# Nanobody design against a HicB-like antitoxin

The target is a HicB-like antitoxin of toxin-antitoxin system domain-containing protein from Acidobacteriota.

Target sequence: MKSVRKNRNGRVRKPEVPVTIGKYTFNVIITPNDPDGYLVTCPALPGLVTQGDTLEEAREMAADALACHLESMIEDGLPIPDDLTFITPVSVKVA

Starting nanobody, numbered sequentially: QVQLVESGGGLVQAGGSLRLACIASGRTDSIGAMAWFRQAPGKEREFVAAINWSGSFTYYGESVKGRFTISRDNAKNTVYLQMNRLKPEDTAVYFCAAERPRPAGFFLLNGFDFWGQGTQVTVSS

Predicted starting complex, target first:
Amino acid sequence: MKSVRKNRNGRVRKPEVPVTIGKYTFNVIITPNDPDGYLVTCPALPGLVTQGDTLEEAREMAADALACHLESMIEDGLPIPDDLTFITPVSVKVA
Amino acid sequence: QVQLVESGGGLVQAGGSLRLACIASGRTDSIGAMAWFRQAPGKEREFVAAINWSGSFTYYGESVKGRFTISRDNAKNTVYLQMNRLKPEDTAVYFCAAERPRPAGFFLLNGFDFWGQGTQVTVSS
């Protein structure tokens, strides 16, 4: 499911809830999947895997999966890991 | 309660093929994804492949990518693992596993709660 969840009045508003919900940022890795689509993994949350048909959908599916999984972890009292991933290009010249 | 029964294991020569089946029964509305794992003697259990319940999303372990194909028969609550170009290092007990549905439809590879008893695959050199 990729639909945006709406609050009870049908408009997107910043929710206020009794459970702690913060803004979290995680790096994801998006790569082509076989036979098609784009696979999404998250280095800081090993084991979480999702997919989208396009890069744009893969980003949306990643956000949905992260939100759902983090909400479940918070509800269960589990610590949310820090994302310590660095992504940087390295260029080399090969003779 | 979900019950998973594997079949199709056996002895095969290197380079050969096998097709495993896993039939789910019981509370199958409690299944969001199914997967295959394997365990060789003296080694930890290794993820092999996963498929979501709709069959639209598959994910493979690096050691089997390009050789194994996971698929699902919606009409029979059955998941298959087609194993091609088998190698001696593929020798293991293969387990079928199932994971509860998740709202966003993602997999948690450490979140599989239901397990079959396993089927032996032996690949001779």

All structures and binding outcomes here are computed predictions, not measurements.

## CDR2 and the helix-facing side of CDR3

The starting nanobody serves as the reference for S56P/L108F. Ser56 in CDR2 grazes target Gln51, while Leu108 in CDR3 packs against target Leu48 and His69. The pair is predicted to impair binding. Pro56 makes no steady contact, and Phe108 keeps both partners and adds target Gly47. The contacts do not explain the loss.

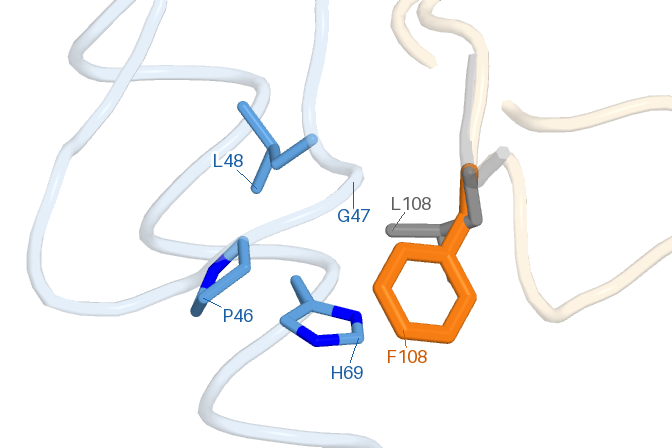
L108F near target Gly47, Leu48 and His69, with the old side chain gray, the new one orange and target residues blue. These views use one predicted model apiece and draw its polar contacts as dashes; only those that persist from model to model count as bonds in the text.

A104S/F106Y adds two hydroxyls to CDR3. Ala104 rests on target Asp64, and Phe106 on target Leu48, Ala65, Cys68 and His69. This candidate is a better predicted binder and becomes the reference. Ser104 hydrogen-bonds to Asp64, and Tyr106 to His69 while giving up Cys68. Pairing polar groups with little loss of packing probably helps, though the credit cannot be divided.

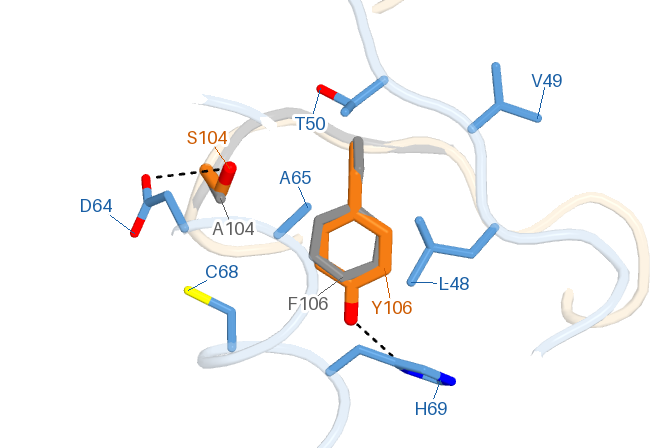
A104S/F106Y near target Leu48, Asp64, Ala65 and His69.

Y59L/Y106A removes two rings: Tyr59 from target Leu39 and Val49, and Tyr106 from its site beside target His69. A much weaker binder is expected, and no reliable pose emerges. The smaller side chains probably leave both nonpolar patches poorly covered.

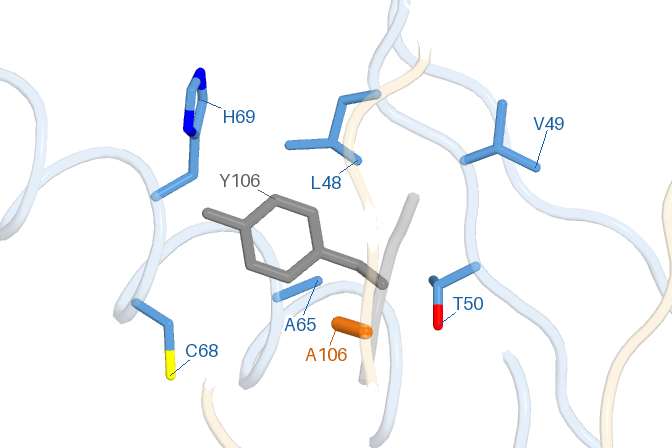
Y106A, overlaid on the reference pose, near target Leu48, Ala65 and His69.

## The CDR3 backbone and its flanks

In L109P/N110M, Leu109 lies against target Gly47 and Val49 and shares a backbone hydrogen bond with Gly47, while Asn110 bonds to the backbone of target Pro46. The substitutions are predicted to impair binding severely, leaving the pose uncertain. Proline has no backbone NH and methionine lacks asparagine's amide, so both links may suffer.

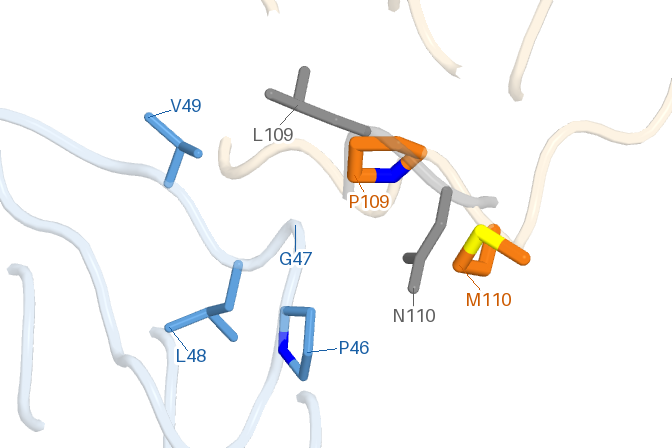
L109P/N110M near target Pro46, Gly47 and Val49.

S56P/S104D replaces the serine that brushes target Gln51 and the one bonded to target Asp64. The result is a far poorer predicted binder. Pro56 again has no steady partner, and Asp104 puts a negative charge beside Asp64. Binder Tyr106 gains contact with target Thr50 but loses its bond to His69. Charge repulsion is a likely contributor.

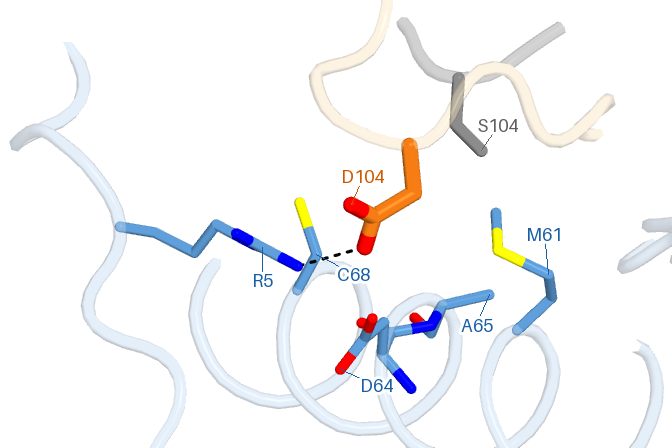
S104D near target Met61, Asp64, Ala65 and Cys68.

P103E/L109Y alters Pro103, which sits on target Cys68, and Leu109, at target Gly47 and Val49. This candidate is expected to be a much weaker binder and cannot be placed with confidence. Glutamate may loosen the loop and add charge near the acidic residues of the target helix, or tyrosine may be too bulky.

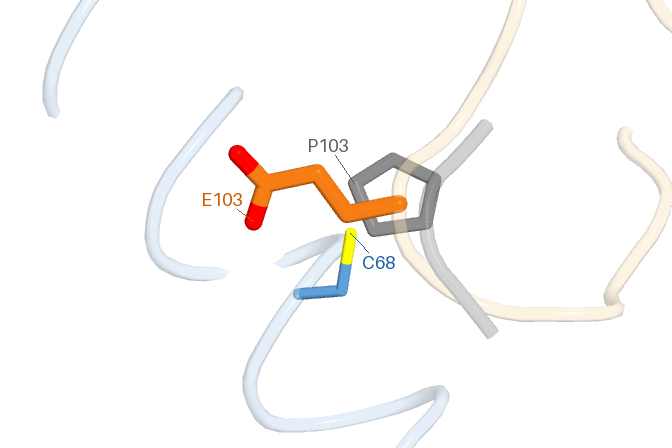
P103E near target Cys68.

## The aromatic contacts and position 104

F57Q/Y106F changes Phe57, which covers target Leu39, Val49, Thr50 and Gln51, and removes the Tyr106 hydroxyl bonded to target His69. It is predicted to impair binding sharply, and no dependable pose is found. Neutral glutamine may give up the ring's packing without adequate compensation, on top of the missing hydroxyl.

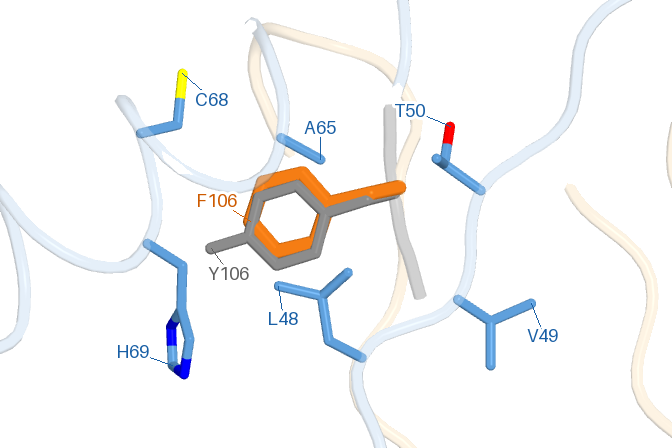
Y106F near target Leu48, Ala65, Cys68 and His69.

S104P/Y106F removes the hydroxyls bonded to target Asp64 and His69. The candidate is a poorer predicted binder. Pro104 shifts to target Cys68, Phe106 packs on target Thr50, Ala65, Cys68 and His69, and the backbone of binder Gly105 bonds to Thr50. These contacts apparently fail to make up for the lost ones.

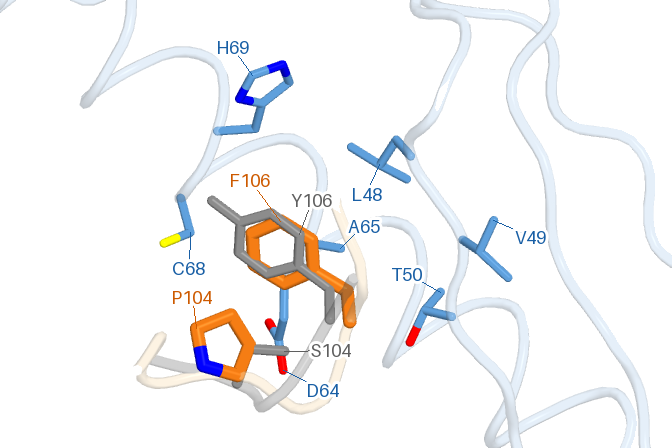
S104P/Y106F near target Asp64, Cys68 and His69, with the old binder overlaid on the new pose.

F107D/L109P acts on residues that pack against and pair backbones with target Val49 and Gly47, respectively. A far weaker binder is expected, with no trustworthy pose. Aspartate is a poor partner for nonpolar valine, and proline may again disrupt the backbone pairing.

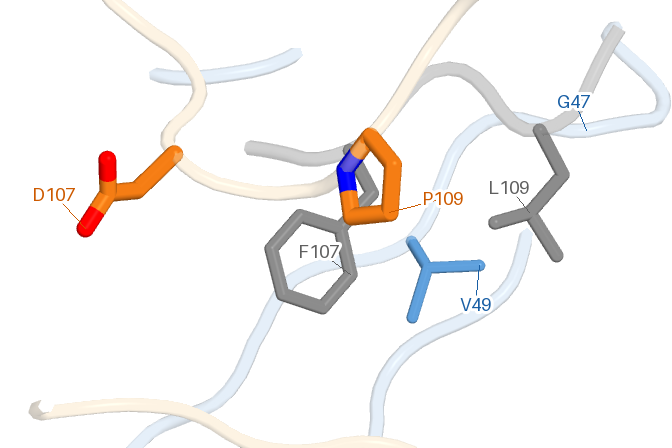
F107D/L109P, overlaid on the reference pose, near target Gly47 and Val49.

A33G/S104A combines Ala33 in CDR1, which has no steady target contact, with Ser104, bonded to target Asp64. Together they are predicted to impair binding. Gly33 stays off the interface and Ala104 moves to target Cys68. Binder Gly105 bonds to target Thr50, while Tyr106 picks up Cys68 but loses its bond to His69. Serine may have helped position the loop, although added flexibility from Gly33 could also matter.

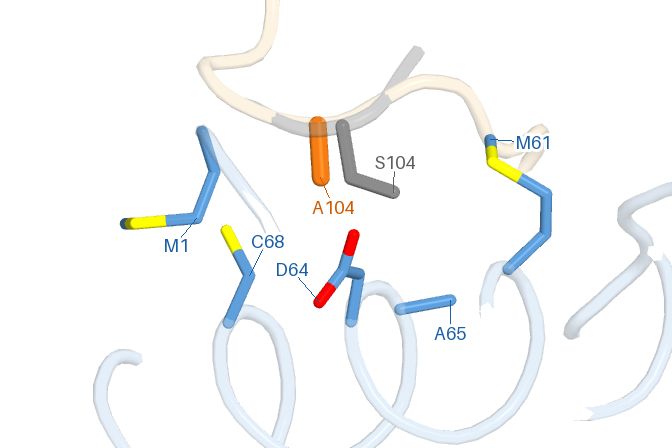
S104A near target Met61, Asp64, Ala65 and Cys68.

## The interface rim and neighboring contacts

S56F/E99Q involves Ser56, in glancing contact with target Gln51, and Glu99 in CDR3, which has no steady partner. The pair is predicted to improve binding and is carried forward in the new reference. Phe56 still only brushes Gln51, Gln99 makes no steady contact, and binder Leu109 loses its packing on target Val49. The contacts offer no explanation for the gain.

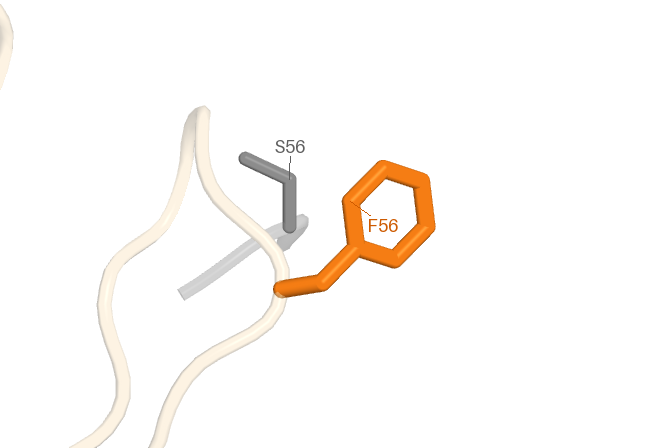
S56F, with no target residue close enough to be drawn.

F57G/D113P strips the Phe57 ring from target Leu39, Val49, Thr50 and Gln51, and replaces Asp113, a CDR3 residue without steady contacts. The candidate is expected to be a weaker binder. Gly57 only skims Gln51, and Pro113 stays off the interface. Binder Ser104 bonds to the backbone of target Ala65 and Leu109 regains Val49, but the lost ring probably outweighs both.

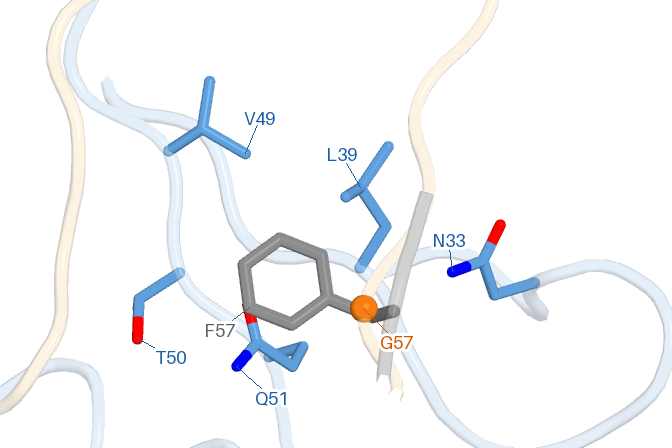
F57G near target Leu39, Val49, Thr50 and Gln51.

Y106F/L109Q changes the tyrosine bonded to target His69 and the leucine paired with target Gly47. This yields a poorer predicted binder. Phe106 adds packing on target Thr50 and Cys68 but cannot make the hydroxyl's bond, while Gln109 preserves both of leucine's interactions with Gly47. The missing bond is a plausible cause, though glutamine's polarity may contribute.

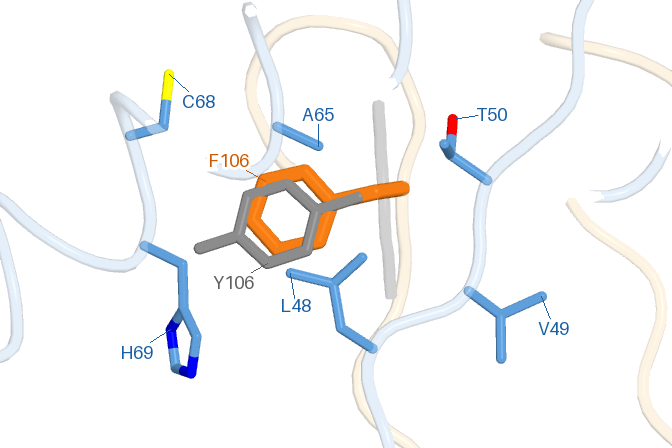
Y106F near target Leu48, Thr50, Ala65, Cys68 and His69.

## CDR2 at the target's loops and strands

T58V/Y106R replaces Thr58, whose backbone bonds to target Asn33, and Tyr106, which packs on target Leu48, Ala65 and His69. The pair is predicted to impair binding greatly, and the pose is unresolved. Valine can keep a backbone bond, so the likelier problem is charged arginine in a largely nonpolar site.

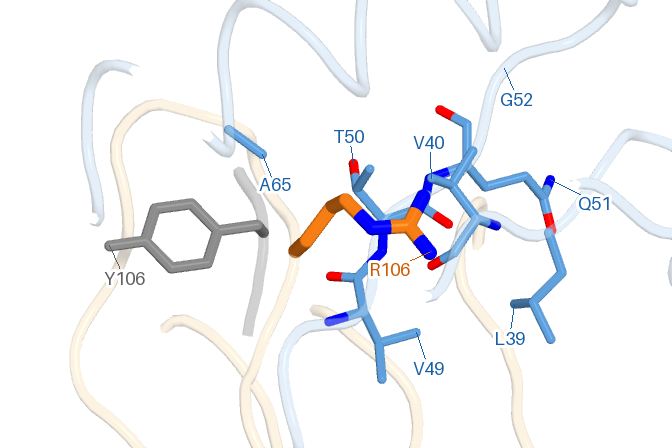
Y106R, overlaid on the reference pose, near target Val49, Thr50, Gln51 and Ala65.

F57L/Y59Q removes the two CDR2 rings that share target Leu39 and Val49. It gives a much poorer predicted binder. Leu57 retains target Val49, Thr50 and Gln51, and Gln59 retains Val49, which binder Leu109 also regains. Neither new residue reaches Leu39, and uncovering it with no compensating polar bond is probably costly.

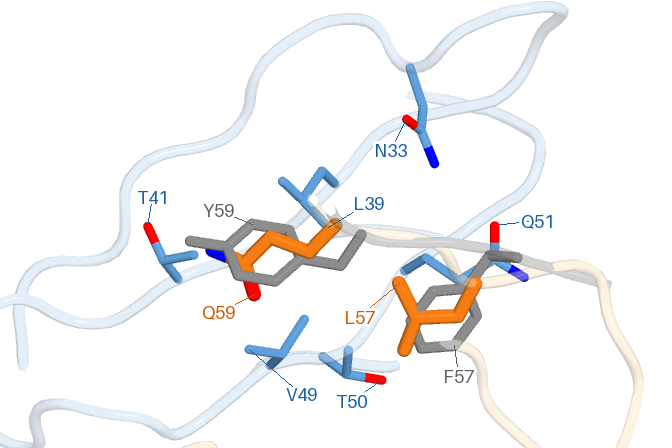
F57L/Y59Q near target Leu39, Val49, Thr50 and Gln51.

T58I/P103R changes Thr58, backbone-bonded to target Asn33, and Pro103, on target Cys68. A weaker binder is expected. Both contacts survive, and Arg103 adds a salt bridge to target Glu71. Binder Ser104 also bonds to the backbone of target Ala65, and Leu109 returns to Val49. The contacts do not account for the decline, though losing proline's rigidity might.

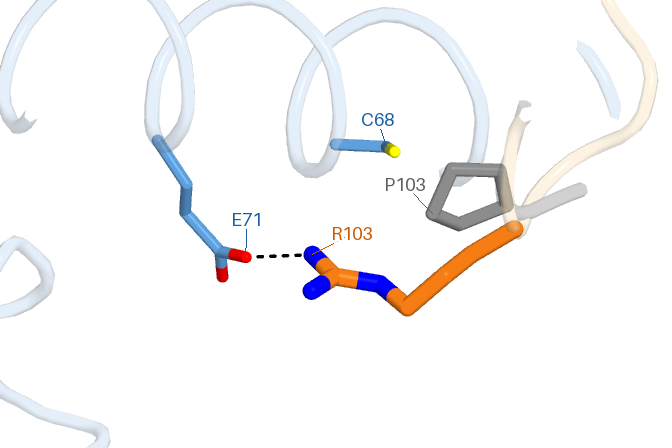
P103R near target Cys68 and Glu71.

F57K/S104G replaces Phe57, on target Leu39, Val49, Thr50 and Gln51, and Ser104, which in this reference only packs on target Asp64. The candidate is expected to be a stronger binder and becomes the reference. Lys57 keeps Gln51 and forms salt bridges with target Asp36 and Asp53, while Gly104 lightly touches target Thr50 and the helix. Binder Asn52 and Thr58 gain hydrogen bonds to Gln51, and Thr58 another to the backbone of target Asp34. Lysine probably offsets the lost ring by reaching the acidic pair, and glycine may let CDR3 settle, but neither is tested alone.

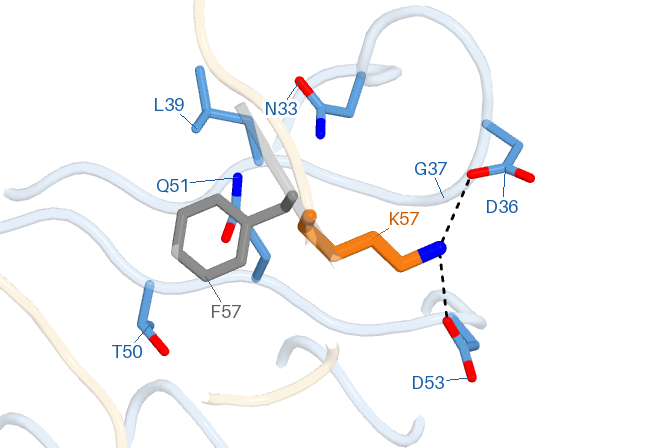
F57K near target Asp36, Leu39, Gln51 and Asp53.

## What the target wants from a binder

The best design carries S56F/F57K/E99Q/S104G/F106Y. It has a confidently modelled interface and is a far better predicted binder than the starting nanobody.

Best design: QVQLVESGGGLVQAGGSLRLACIASGRTDSIGAMAWFRQAPGKEREFVAAINWSGFKTYYGESVKGRFTISRDNAKNTVYLQMNRLKPEDTAVYFCAAQRPRPGGYFLLNGFDFWGQGTQVTVSS

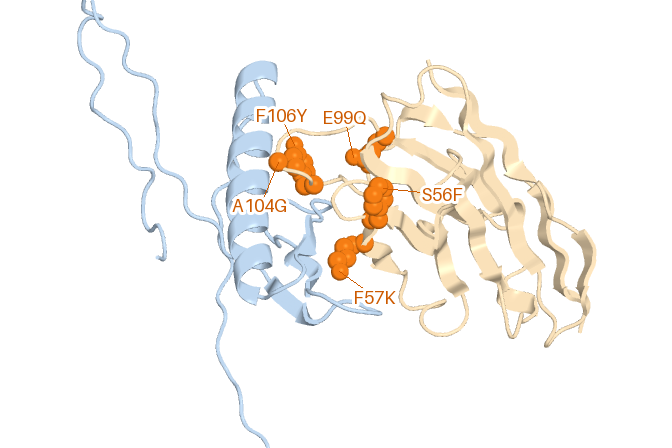
The complete complex, with the target pale blue, the binder pale orange and side chains that differ from the start as orange spheres.

In CDR3, the predictions favor Tyr106, whose ring packs on target Leu48 and Ala65 and whose hydroxyl bonds to His69. They favor keeping nonpolar Phe107, Leu108 and Leu109 along target Gly47 to Val49, with the backbone pairing intact, and Pro103 on target Cys68. Beside target Asp64, position 104 does best with serine or glycine.

In CDR2, they favor Tyr59 over target Leu39 and Val49, Thr58 bonded to target Asn33, Asp34 and Gln51, and a positive Lys57 between target Asp36 and Asp53.

The predictions argue against proline at binder position 109, acidic residues at 103, 104 or 107, small or charged residues at 106, and removing CDR2 rings without a compensating interaction. Because every substitution comes paired with another, these preferences remain inferences.